Interviewer: A histidine on one helix of the target sits among several aromatic side chains of an antibody Fv. The target is RbcX, a RuBisCO chaperone from Thermosynechococcus vestitus.

Its sequence is: MDVKHIAKQTTKTLISYLTYQAVRTVIGQLAETDPPRSLWLHQFTSQESIQDGERYLEALFREQPDLGFRILTVREHLAEMVADYLPEMLRAGIQQANLQQRCQQLERMTQVSEANVENSNLETPE

The starting Fv is: VH: QVQLVQSGAEVKKPGASVKVSCKASGYTFTDLDINWVRQAPGQGLEWMGWISDEFRLTNYAQKVQGRVTMTADTSTSTAYMDLRSLRSDDTAVYYCARNSDYFEPYRMDVWGQGTTVTVSS VL: DIVMTQTPLSLSVTPGQPASISCKSSQSLVYSDGNTNLYWYLQKPGQPPQLLIYKMSNRFSGVPDRFSGSGSGTDFTLKISRVEAEDVGIYYCMQMRREPYTFGQGTKVEIK

Folding the sequences together gives this model.
């Protein structure tokens, strides 16, 4: 497993998510200044799944190039704002998520064990 | 668990108004659109419109344009559908249904239990 | 408006046998991303609709693999490979390619 390859794929996913956040930002800005264009962008985005942000942008540029350029600018700004936080937040987030999964599984196993003991005790005279 | 819980059944006379509520839980309400869909007795499903709380946007089906107002209360995570100038053909079960966000391809993936509105003289 | 036409409107099936429901749209539902904005819902008796298939052919989470969707830009099919008692209800196709979003008339599936 090539760690550099995993990092490249993770980055691609993050870029698509930042594109999604940039789109939401622009829809919100337009809702204040140009509601008909806000509605259009919301409807356009609702028909596209933004799991591939680059493909979404290719489609958007064909329809509304100025919105495409605006989204590029906003997503670059978002990337700059979050860049210093991501390594620590990812590490801590995975640790906390793993703790939650472990606790839930142990709680499940304890409930099964308690049920089995109760059934055995019901068979045992006092 | 993600859930939409609607208000109870209503009986109304023609010309009156009805306001149906849809309370969301288990997700960030303001992030996802709520659709309203109705079903007349023995009939199919008819989309009425949607509301985006985050963006303060609404869009209504032409058939109900002018008679419907969709609103949302962010603080209570509740969407509302207000239908005015009721007619007998507005008798239906009214559903709210959320979309997933833009990042997911699902649409109307969670529905409320439905609210029966009966319009009769 | 895009008209969605389902056939048959009613279907009576022996348990364990396959079922097939057709849905036709008056316009292409293919979007610029290559996906098809067609959805299938099941409304069991006394319940709200529930999502089965999204984007023509993808099963929603928790939907058994006996359900499959397929089609072209205007002709769509929902198949149930082995109908079970819990599959009883009314099946709707829906398009989200253009507002107003529209549903087919529904196909009632019953067990013989």
């Amino acid at each position: 497993m090539d760690v550099k390859h995993i990092a490249k794929q993770t980055t691609k996913t993050l870029i698509s998510y930042l594109t999604y956040q940039a789109v939401r930002t622009v829809i919100g800005q337009l809702a204040e200044t140009d509601p008909p264009r806000s509605l259009w962008l919301h409807q356009f985005t609702s028909q596209e799944s933004i799991q591939d942000g680059e493909r979404y942008l290719e489609a958007l540029f064909r329809e509304q190039p100025d919105l495409g350029f605006r989204i590029l600018t906003v997503r670059e700004h978002l990337a700059e704002m979050v860049a210093d936080y991501l390594p620590e937040m990812l590490r801590a987030g995975i640790q906390q998520a793993n703790l939650q999964q472990r606790c839930q599984q142990l709680e499940r196993m304890t409930q099964v064990s308690e049920a089995n003991v109760e059934n055995s005790n019901l068979e045992t005279p006092e | 668990q993600v859930q939409l819980v609607q208000s109870g059944a209503e009986v109304k006379k023609p010309g009156a108004s009805v306001k149906v509520s849809c309370k969301a839980s288990g997700y960030t309400f303001t992030d996802l659109d709520i659709n309203w869909v109705r079903q007349a007795p023995g009939q199919g499903l008819e989309w009425m419109g949607w509301i985006s709380d985050e963006f303060r946007l609404t869009n209504y089906a032409q058939k109900v344009q002018g008679r419907v107002t969709m609103t949302a209360d962010t603080s209570t995570s509740t969407a509302y559908m207000d239908l005015r100038s009721l007619r007998s053909d507005d008798t239906a079960v009214y559903y709210c249904a959320r979309n997933s966000d833009y990042f997911e391809p699902y649409r109307m993936d969670v529905w409320g239990q439905g609210t029966t509105v009966t319009v009769s003289s | 408006d895009i008209v969605m036409t389902q056939t048959p409107l009613s279907l009576s099936v022996t348990p364990g046998q396959p079922a097939s429901i057709s849905c036709k749209s008056s316009q292409s539902l293919v979007y610029s991303d290559g996906n098809t904005n067609l959805y299938w819902y099941l409304q069991k008796p006394g319940q709200p609709p529930q999502l089965l298939i999204y984007k023509m052919s993808n099963r929603f989470s928790g939907v058994p693999d006996r359900f499959s969707g397929s089609g072209s830009g205007t002709d769509f099919t929902l198949k149930i490979s082995r109908v079970e008692a819990e599959d009883v209800g009314i099946y709707y196709c829906m398009q989200m390619r253009r507002e107003p979003y529209t549903f087919g008339q529904g196909t009632k599936v019953e067990i013989k």

How do they meet?

Designer: The heavy chain surrounds that histidine, H42, and reaches target Y20, R24 and I27. The light chain covers target Q43, F44, Q47 and E48. Numbering is sequential along each chain, with no antibody scheme. All structures and binding changes here are computed, not measured. Each mutant is built on and compared with the best design so far, the reference.

Interviewer: Take heavy-chain D101Q/Y102F with light-chain D33N/E99S. D101 touches target Y20, and Y102 lies between target Y20, I27 and H42, hydrogen-bonding to the histidine. D33 sits by target E48, and E99 bonds to target Q43.

Designer: Predicted binding is about the same, so the reference stays. F102 loses the H42 bond, N33 gains one to E48, and Q101 and S99 only graze their partners. Gains and losses may cancel.

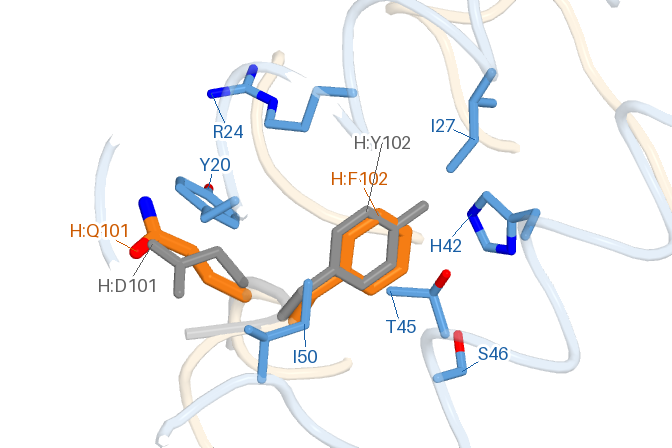
Heavy-chain D101Q/Y102F near target Y20, I27 and H42, with old side chains gray, new ones orange and target residues blue. Here and below, any dashes link polar atoms that lie close in one sampled model; the discussion ignores those that don't recur across predictions.

Interviewer: What about light-chain K55L? The lysine hydrogen-bonds to the backbone of target Q47.

Designer: It is predicted to impair binding. Leucine cannot make that bond, which may matter here, but its placement is too uncertain to interpret.

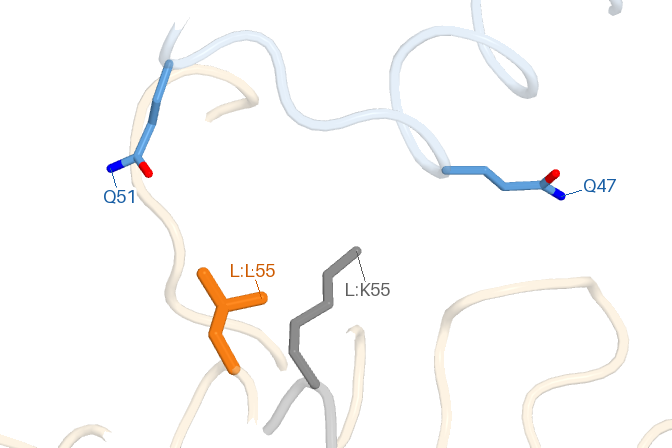
Light-chain K55L with target Q47 and Q51.

Interviewer: And heavy-chain D101Q alone, replacing the aspartate against target Y20?

Designer: Predicted binding hardly moves. The glutamine finds no stable partner, and heavy-chain Y102 loses some packing. A new bond from heavy-chain E104 to target Q51 may compensate.

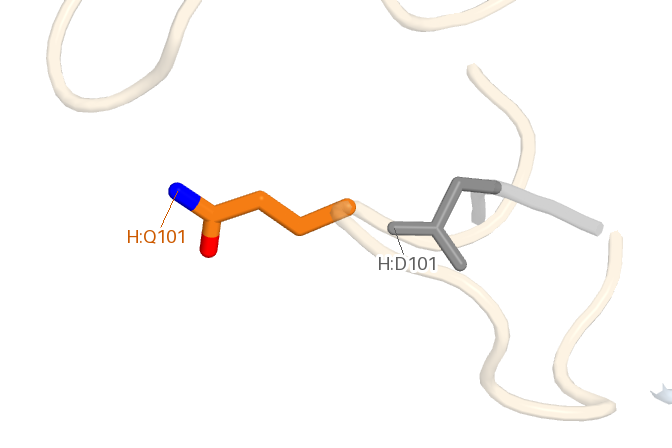
Heavy-chain D101Q, with the old binder laid onto the new pose.

Interviewer: Suppose that same neighbour of target Y20 turns hydrophobic, with heavy-chain D101I.

Designer: Again, no real change is predicted. Isoleucine rests against target H42 and S46 while heavy-chain Y102 loses H42, which looks like an even trade.

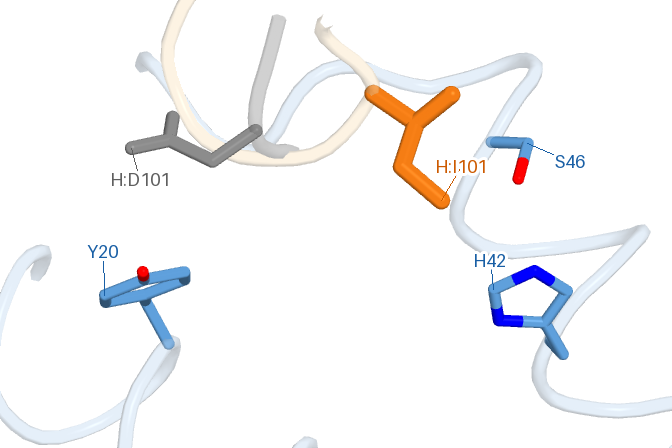
Heavy-chain D101I with target Y20, H42 and S46.

Interviewer: Light-chain N37, in CDR-L1, only brushes target Q47. What does N37Y do?

Designer: That substitution is predicted to impair binding. Tyrosine may fit poorly in these surroundings, though there is no reliable pose to show why.

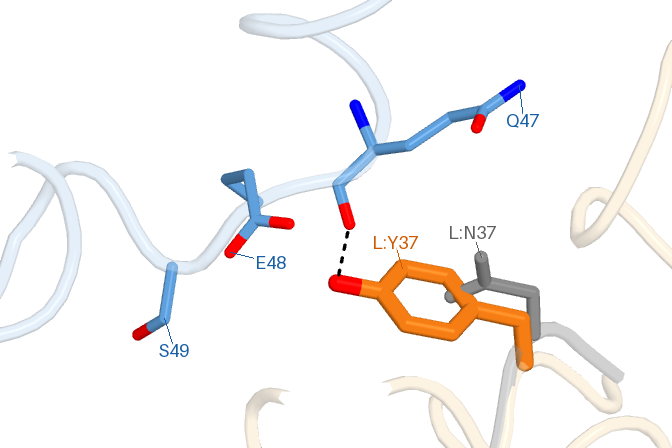
Light-chain N37Y with target Q47, E48 and S49.

Interviewer: Consider heavy-chain L57Y/Y102N/F103L with light-chain R97N. L57 touches target S38 and H42, Y102 and F103 share target Y20 and I50, and R97 bonds to target Q47.

Designer: This mutant is predicted to impair binding severely, and none of the new side chains can be placed with confidence. Losing the central ring at heavy-chain 102 is a plausible cause, but it isn't isolated.

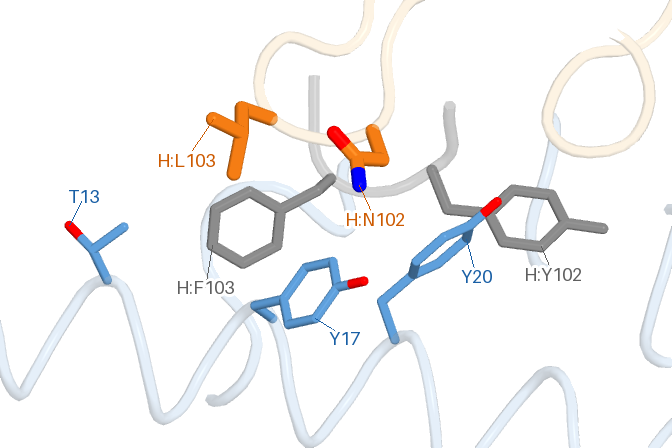
Heavy-chain Y102N/F103L with target T13, Y17 and Y20, the old binder laid onto the new pose.

Interviewer: Heavy-chain F55, in CDR-H2, lies against target R24, I27, G28 and H42. How does F55Y fare?

Designer: The added hydroxyl is predicted to impair binding. The ring keeps I27, G28 and H42 but loses R24. A polar tip probably sits poorly against this largely nonpolar stretch of helix.

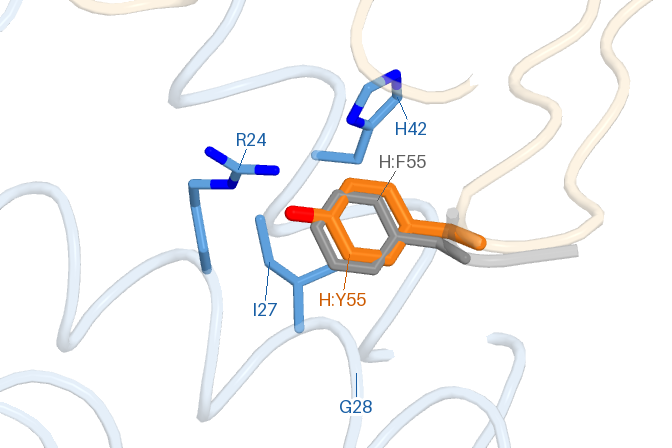
Heavy-chain F55Y with target R24, I27, G28 and H42.

Interviewer: And heavy-chain Y102F alone? This CDR-H3 tyrosine bonds to target H42 and also touches target Y20, R24, I27, T45, S46 and I50.

Designer: It is predicted to improve binding and becomes the reference. Phenylalanine gives up the H42 bond and the R24 contact but keeps the other packing. Burying a hydroxyl means stripping away its water, and the bond may not have repaid that cost. The accompanying substitutions apparently masked this gain earlier.

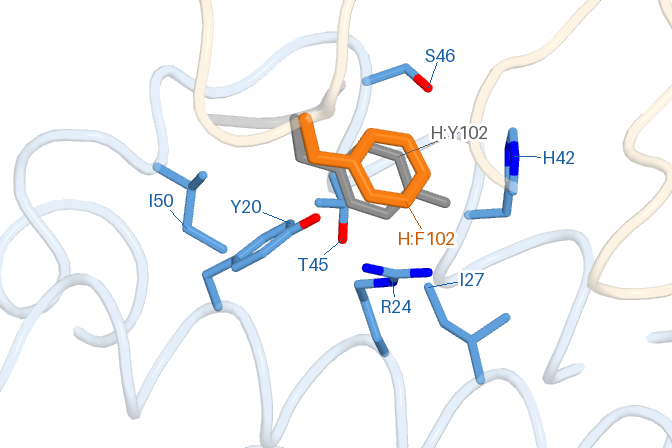
Heavy-chain Y102F with target Y20, I27, H42, T45, S46 and I50.

Interviewer: What of heavy-chain S52N/F103Y with light-chain S32E/R97N? S52 grazes target H42, F103 covers target Y17, Y20 and I50, S32 grazes target R62, and R97 bonds to target Q47.

Designer: Predicted binding stays level, so none is kept. E32 forms a salt bridge with R62 but also approaches target E63, and N97 retains only the backbone bond to Q47. Those costs may offset the bridge.

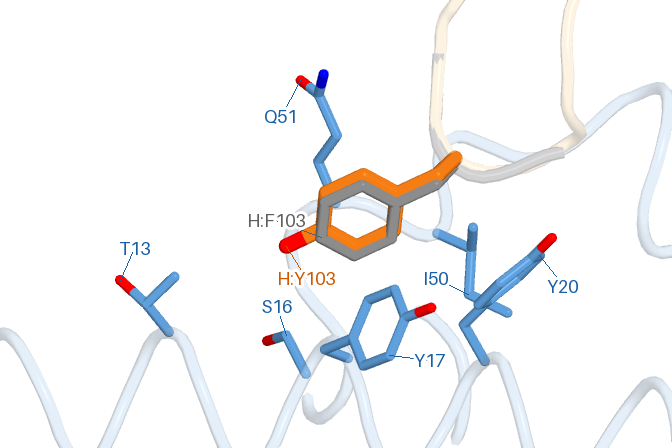
Heavy-chain F103Y with target S16, Y17, Y20, I50 and Q51.

Interviewer: Light-chain D33 sits near another acid, target E48. What does D33N do alone?

Designer: It leaves predicted binding essentially unchanged. A hydrogen bond replaces the like-charge pairing, so perhaps water already screens that repulsion.

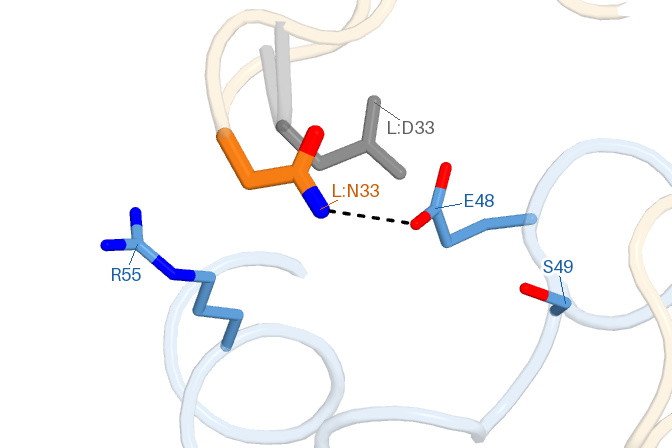
Light-chain D33N with target E48, S49 and R55.

Interviewer: Heavy-chain W50 presses against target L39 and H42. What happens with W50Q?

Designer: Glutamine is predicted to impair binding. It loses L39 and scarcely reaches H42, suggesting that the broad indole ring is what spans them.

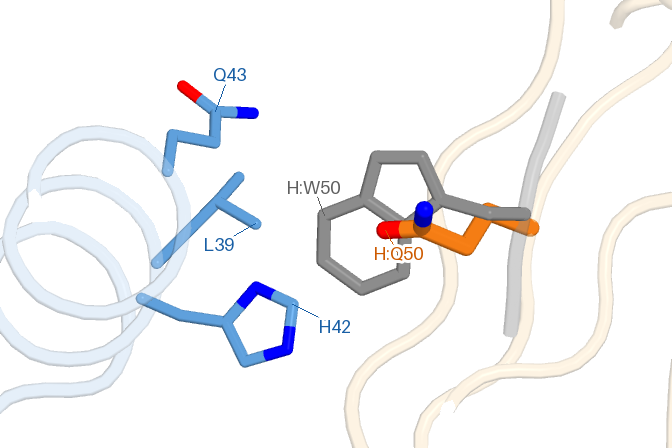
Heavy-chain W50Q with target L39, H42 and Q43.

Interviewer: In CDR-L3, light-chain E99 touches and hydrogen-bonds to target Q43. How about E99H?

Designer: This is predicted to improve binding slightly, and it joins the reference. Histidine keeps the same contacts, while light-chain M96 gains a backbone bond to Q43 and light-chain N37 settles against target Q47. The benefit may come from those neighbours.

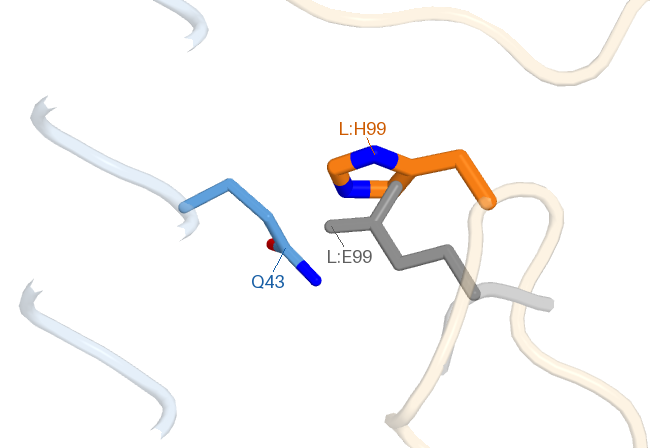
Light-chain E99H with target Q43.

Interviewer: Heavy-chain F103 now touches target Y20, I50 and Q51. What follows from F103V?

Designer: The prediction is about the same. Valine still meets Y20 and I50 and makes a backbone bond to Q51, so a ring seems optional here.

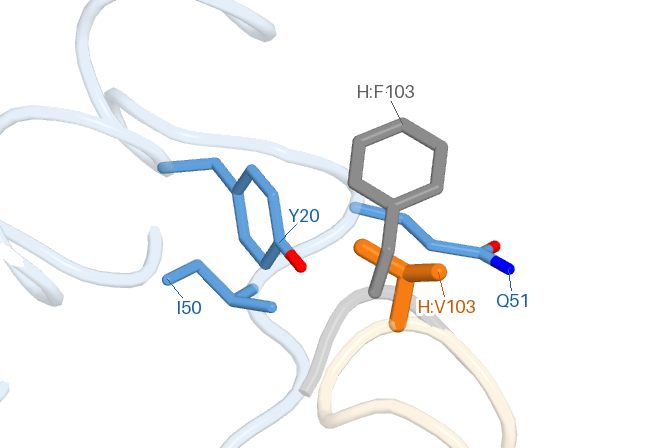
Heavy-chain F103V with target Y20, I50 and Q51.

Interviewer: And heavy-chain F55K, replacing the ring against target R24, I27, G28 and H42?

Designer: Lysine is predicted to impair binding. It shifts to target G28, A31 and E32, and heavy-chain E54 loses its salt bridge to R24. As with tyrosine, the patch seems to prefer a wholly nonpolar side chain.

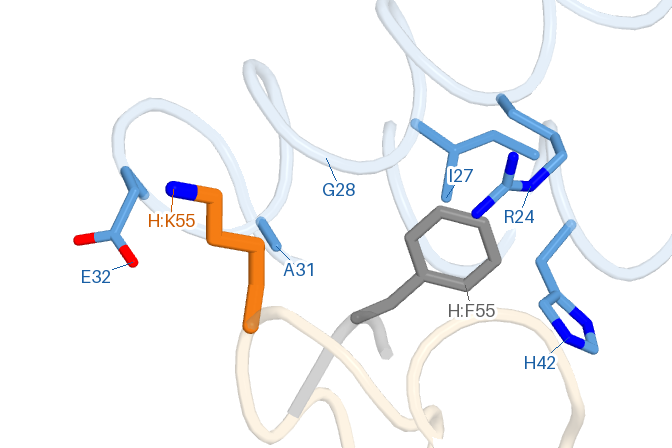
Heavy-chain F55K with target R24, I27, G28, A31, E32 and H42.

Interviewer: Light-chain R98E reverses a charge that just skims target Q43 and Q47. Does it register?

Designer: Hardly at all in predicted binding. Glutamate only skims Q43, so the position is probably too peripheral for charge to matter.

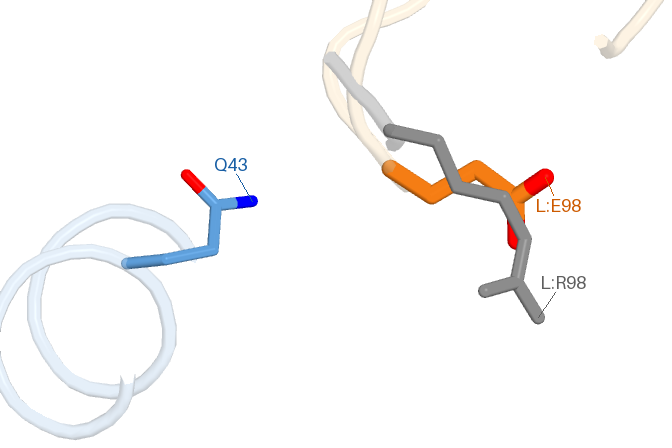
Light-chain R98E with target Q43.

Interviewer: Light-chain Y31 lies across target F44, Q47 and E48. What about Y31F?

Designer: Predicted binding holds steady. Phenylalanine covers the same residues, which suggests the ring does the work.

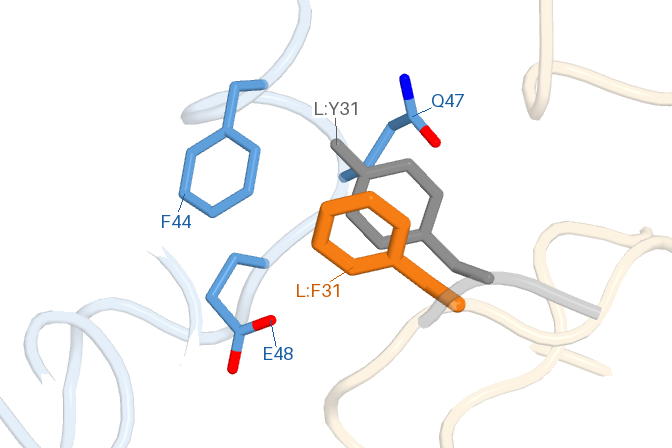
Light-chain Y31F with target F44, Q47 and E48.

Interviewer: And light-chain H99S, replacing the histidine bonded to target Q43?

Designer: No clear change is predicted, and histidine stays. Serine nearly loses touch with Q43, so that side-chain bond appears to contribute little.

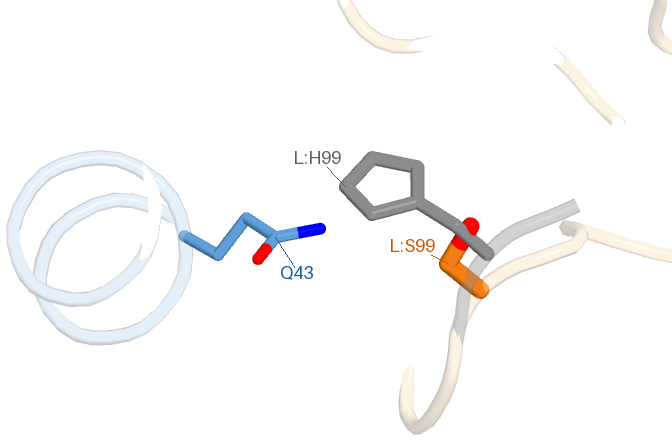
Light-chain H99S with target Q43.

Interviewer: Take heavy-chain F103L with light-chain Y31F/D33N/N37F. F103 touches target Y20, I50 and Q51, Y31 covers target F44, Q47 and E48, D33 is near that same E48, and N37 meets Q47.

Designer: Together they are predicted to improve binding greatly, and this mutant becomes the reference. L103, F31 and F37 keep their predecessors' packing partners, L103 adds a backbone bond to Q51, and N33 bonds to the backbone of Q47 as light-chain K55 lets go of it. A less charged, more hydrophobic CDR-L1 may suit this target loop.

No single substitution earns the credit. Y31F and D33N are each neutral alone, and F103L and N37F are never isolated. The contrast with N37Y could reflect either the hydroxyl or the changed neighbours.

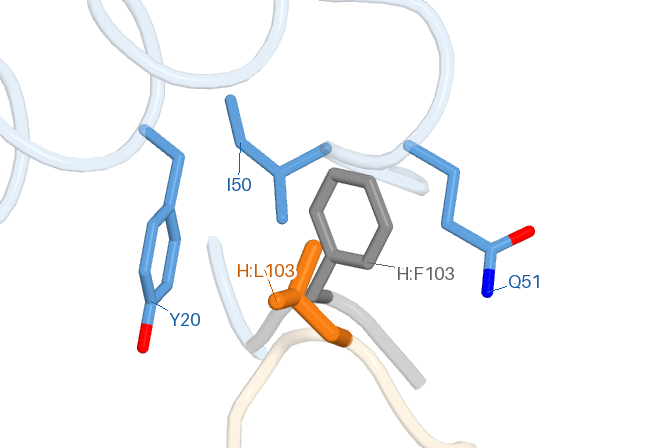
Heavy-chain F103L with target Y20, I50 and Q51.

Interviewer: In this reference, heavy-chain D101 both touches and hydrogen-bonds to target Y20. What does D101Q do here?

Designer: It is predicted to impair binding, though with some doubt, and aspartate stays. Glutamine leaves Y20 and bonds to target R24. The substitution may cost more than before because there is now a Y20 bond to lose.

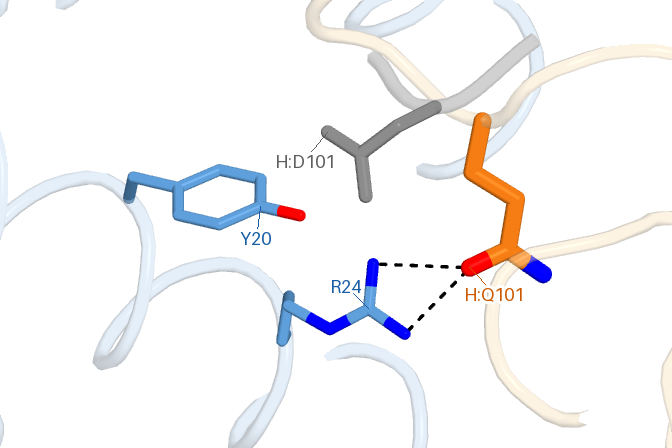
Heavy-chain D101Q with target Y20 and R24.

Interviewer: Which design comes out best overall?

Designer: The one with heavy-chain Y102F/F103L and light-chain Y31F/D33N/N37F/E99H. That set is predicted to improve binding greatly over the start, with a confidently modelled interface.

Its sequence is: VH: QVQLVQSGAEVKKPGASVKVSCKASGYTFTDLDINWVRQAPGQGLEWMGWISDEFRLTNYAQKVQGRVTMTADTSTSTAYMDLRSLRSDDTAVYYCARNSDFLEPYRMDVWGQGTTVTVSS VL: DIVMTQTPLSLSVTPGQPASISCKSSQSLVFSNGNTFLYWYLQKPGQPPQLLIYKMSNRFSGVPDRFSGSGSGTDFTLKISRVEAEDVGIYYCMQMRRHPYTFGQGTKVEIK

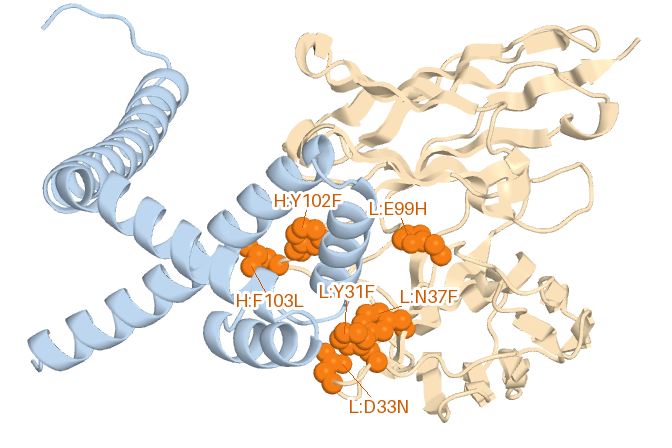
The whole final complex, with the target pale blue, the binder pale orange and side chains that differ from the start as orange spheres.

Interviewer: So what does this target want from a binder?

Designer: The predictions favor hydrophobic rings around target H42, I27 and L39: tryptophan at heavy-chain 50, and phenylalanine over tyrosine at heavy-chain 55 and 102. Heavy-chain 103 can cover target Y20 and I50 with an aliphatic side chain. At the polar edge, the best design keeps heavy-chain E54 against target R24 and heavy-chain D101 against target Y20.

Around target Q47 and E48, they favor light-chain F31, N33 and F37, as a set with heavy-chain L103. The backbone of light-chain M96 and R97 holds target Q43 and Q47, while the side chains at light-chain 98 and 99 matter less.

They disfavor a hydroxyl or positive charge at heavy-chain 55, glutamine at heavy-chain 50, and probably losing the ring at heavy-chain 102. Light-chain K55L and N37Y are also disfavored, at least in the starting design.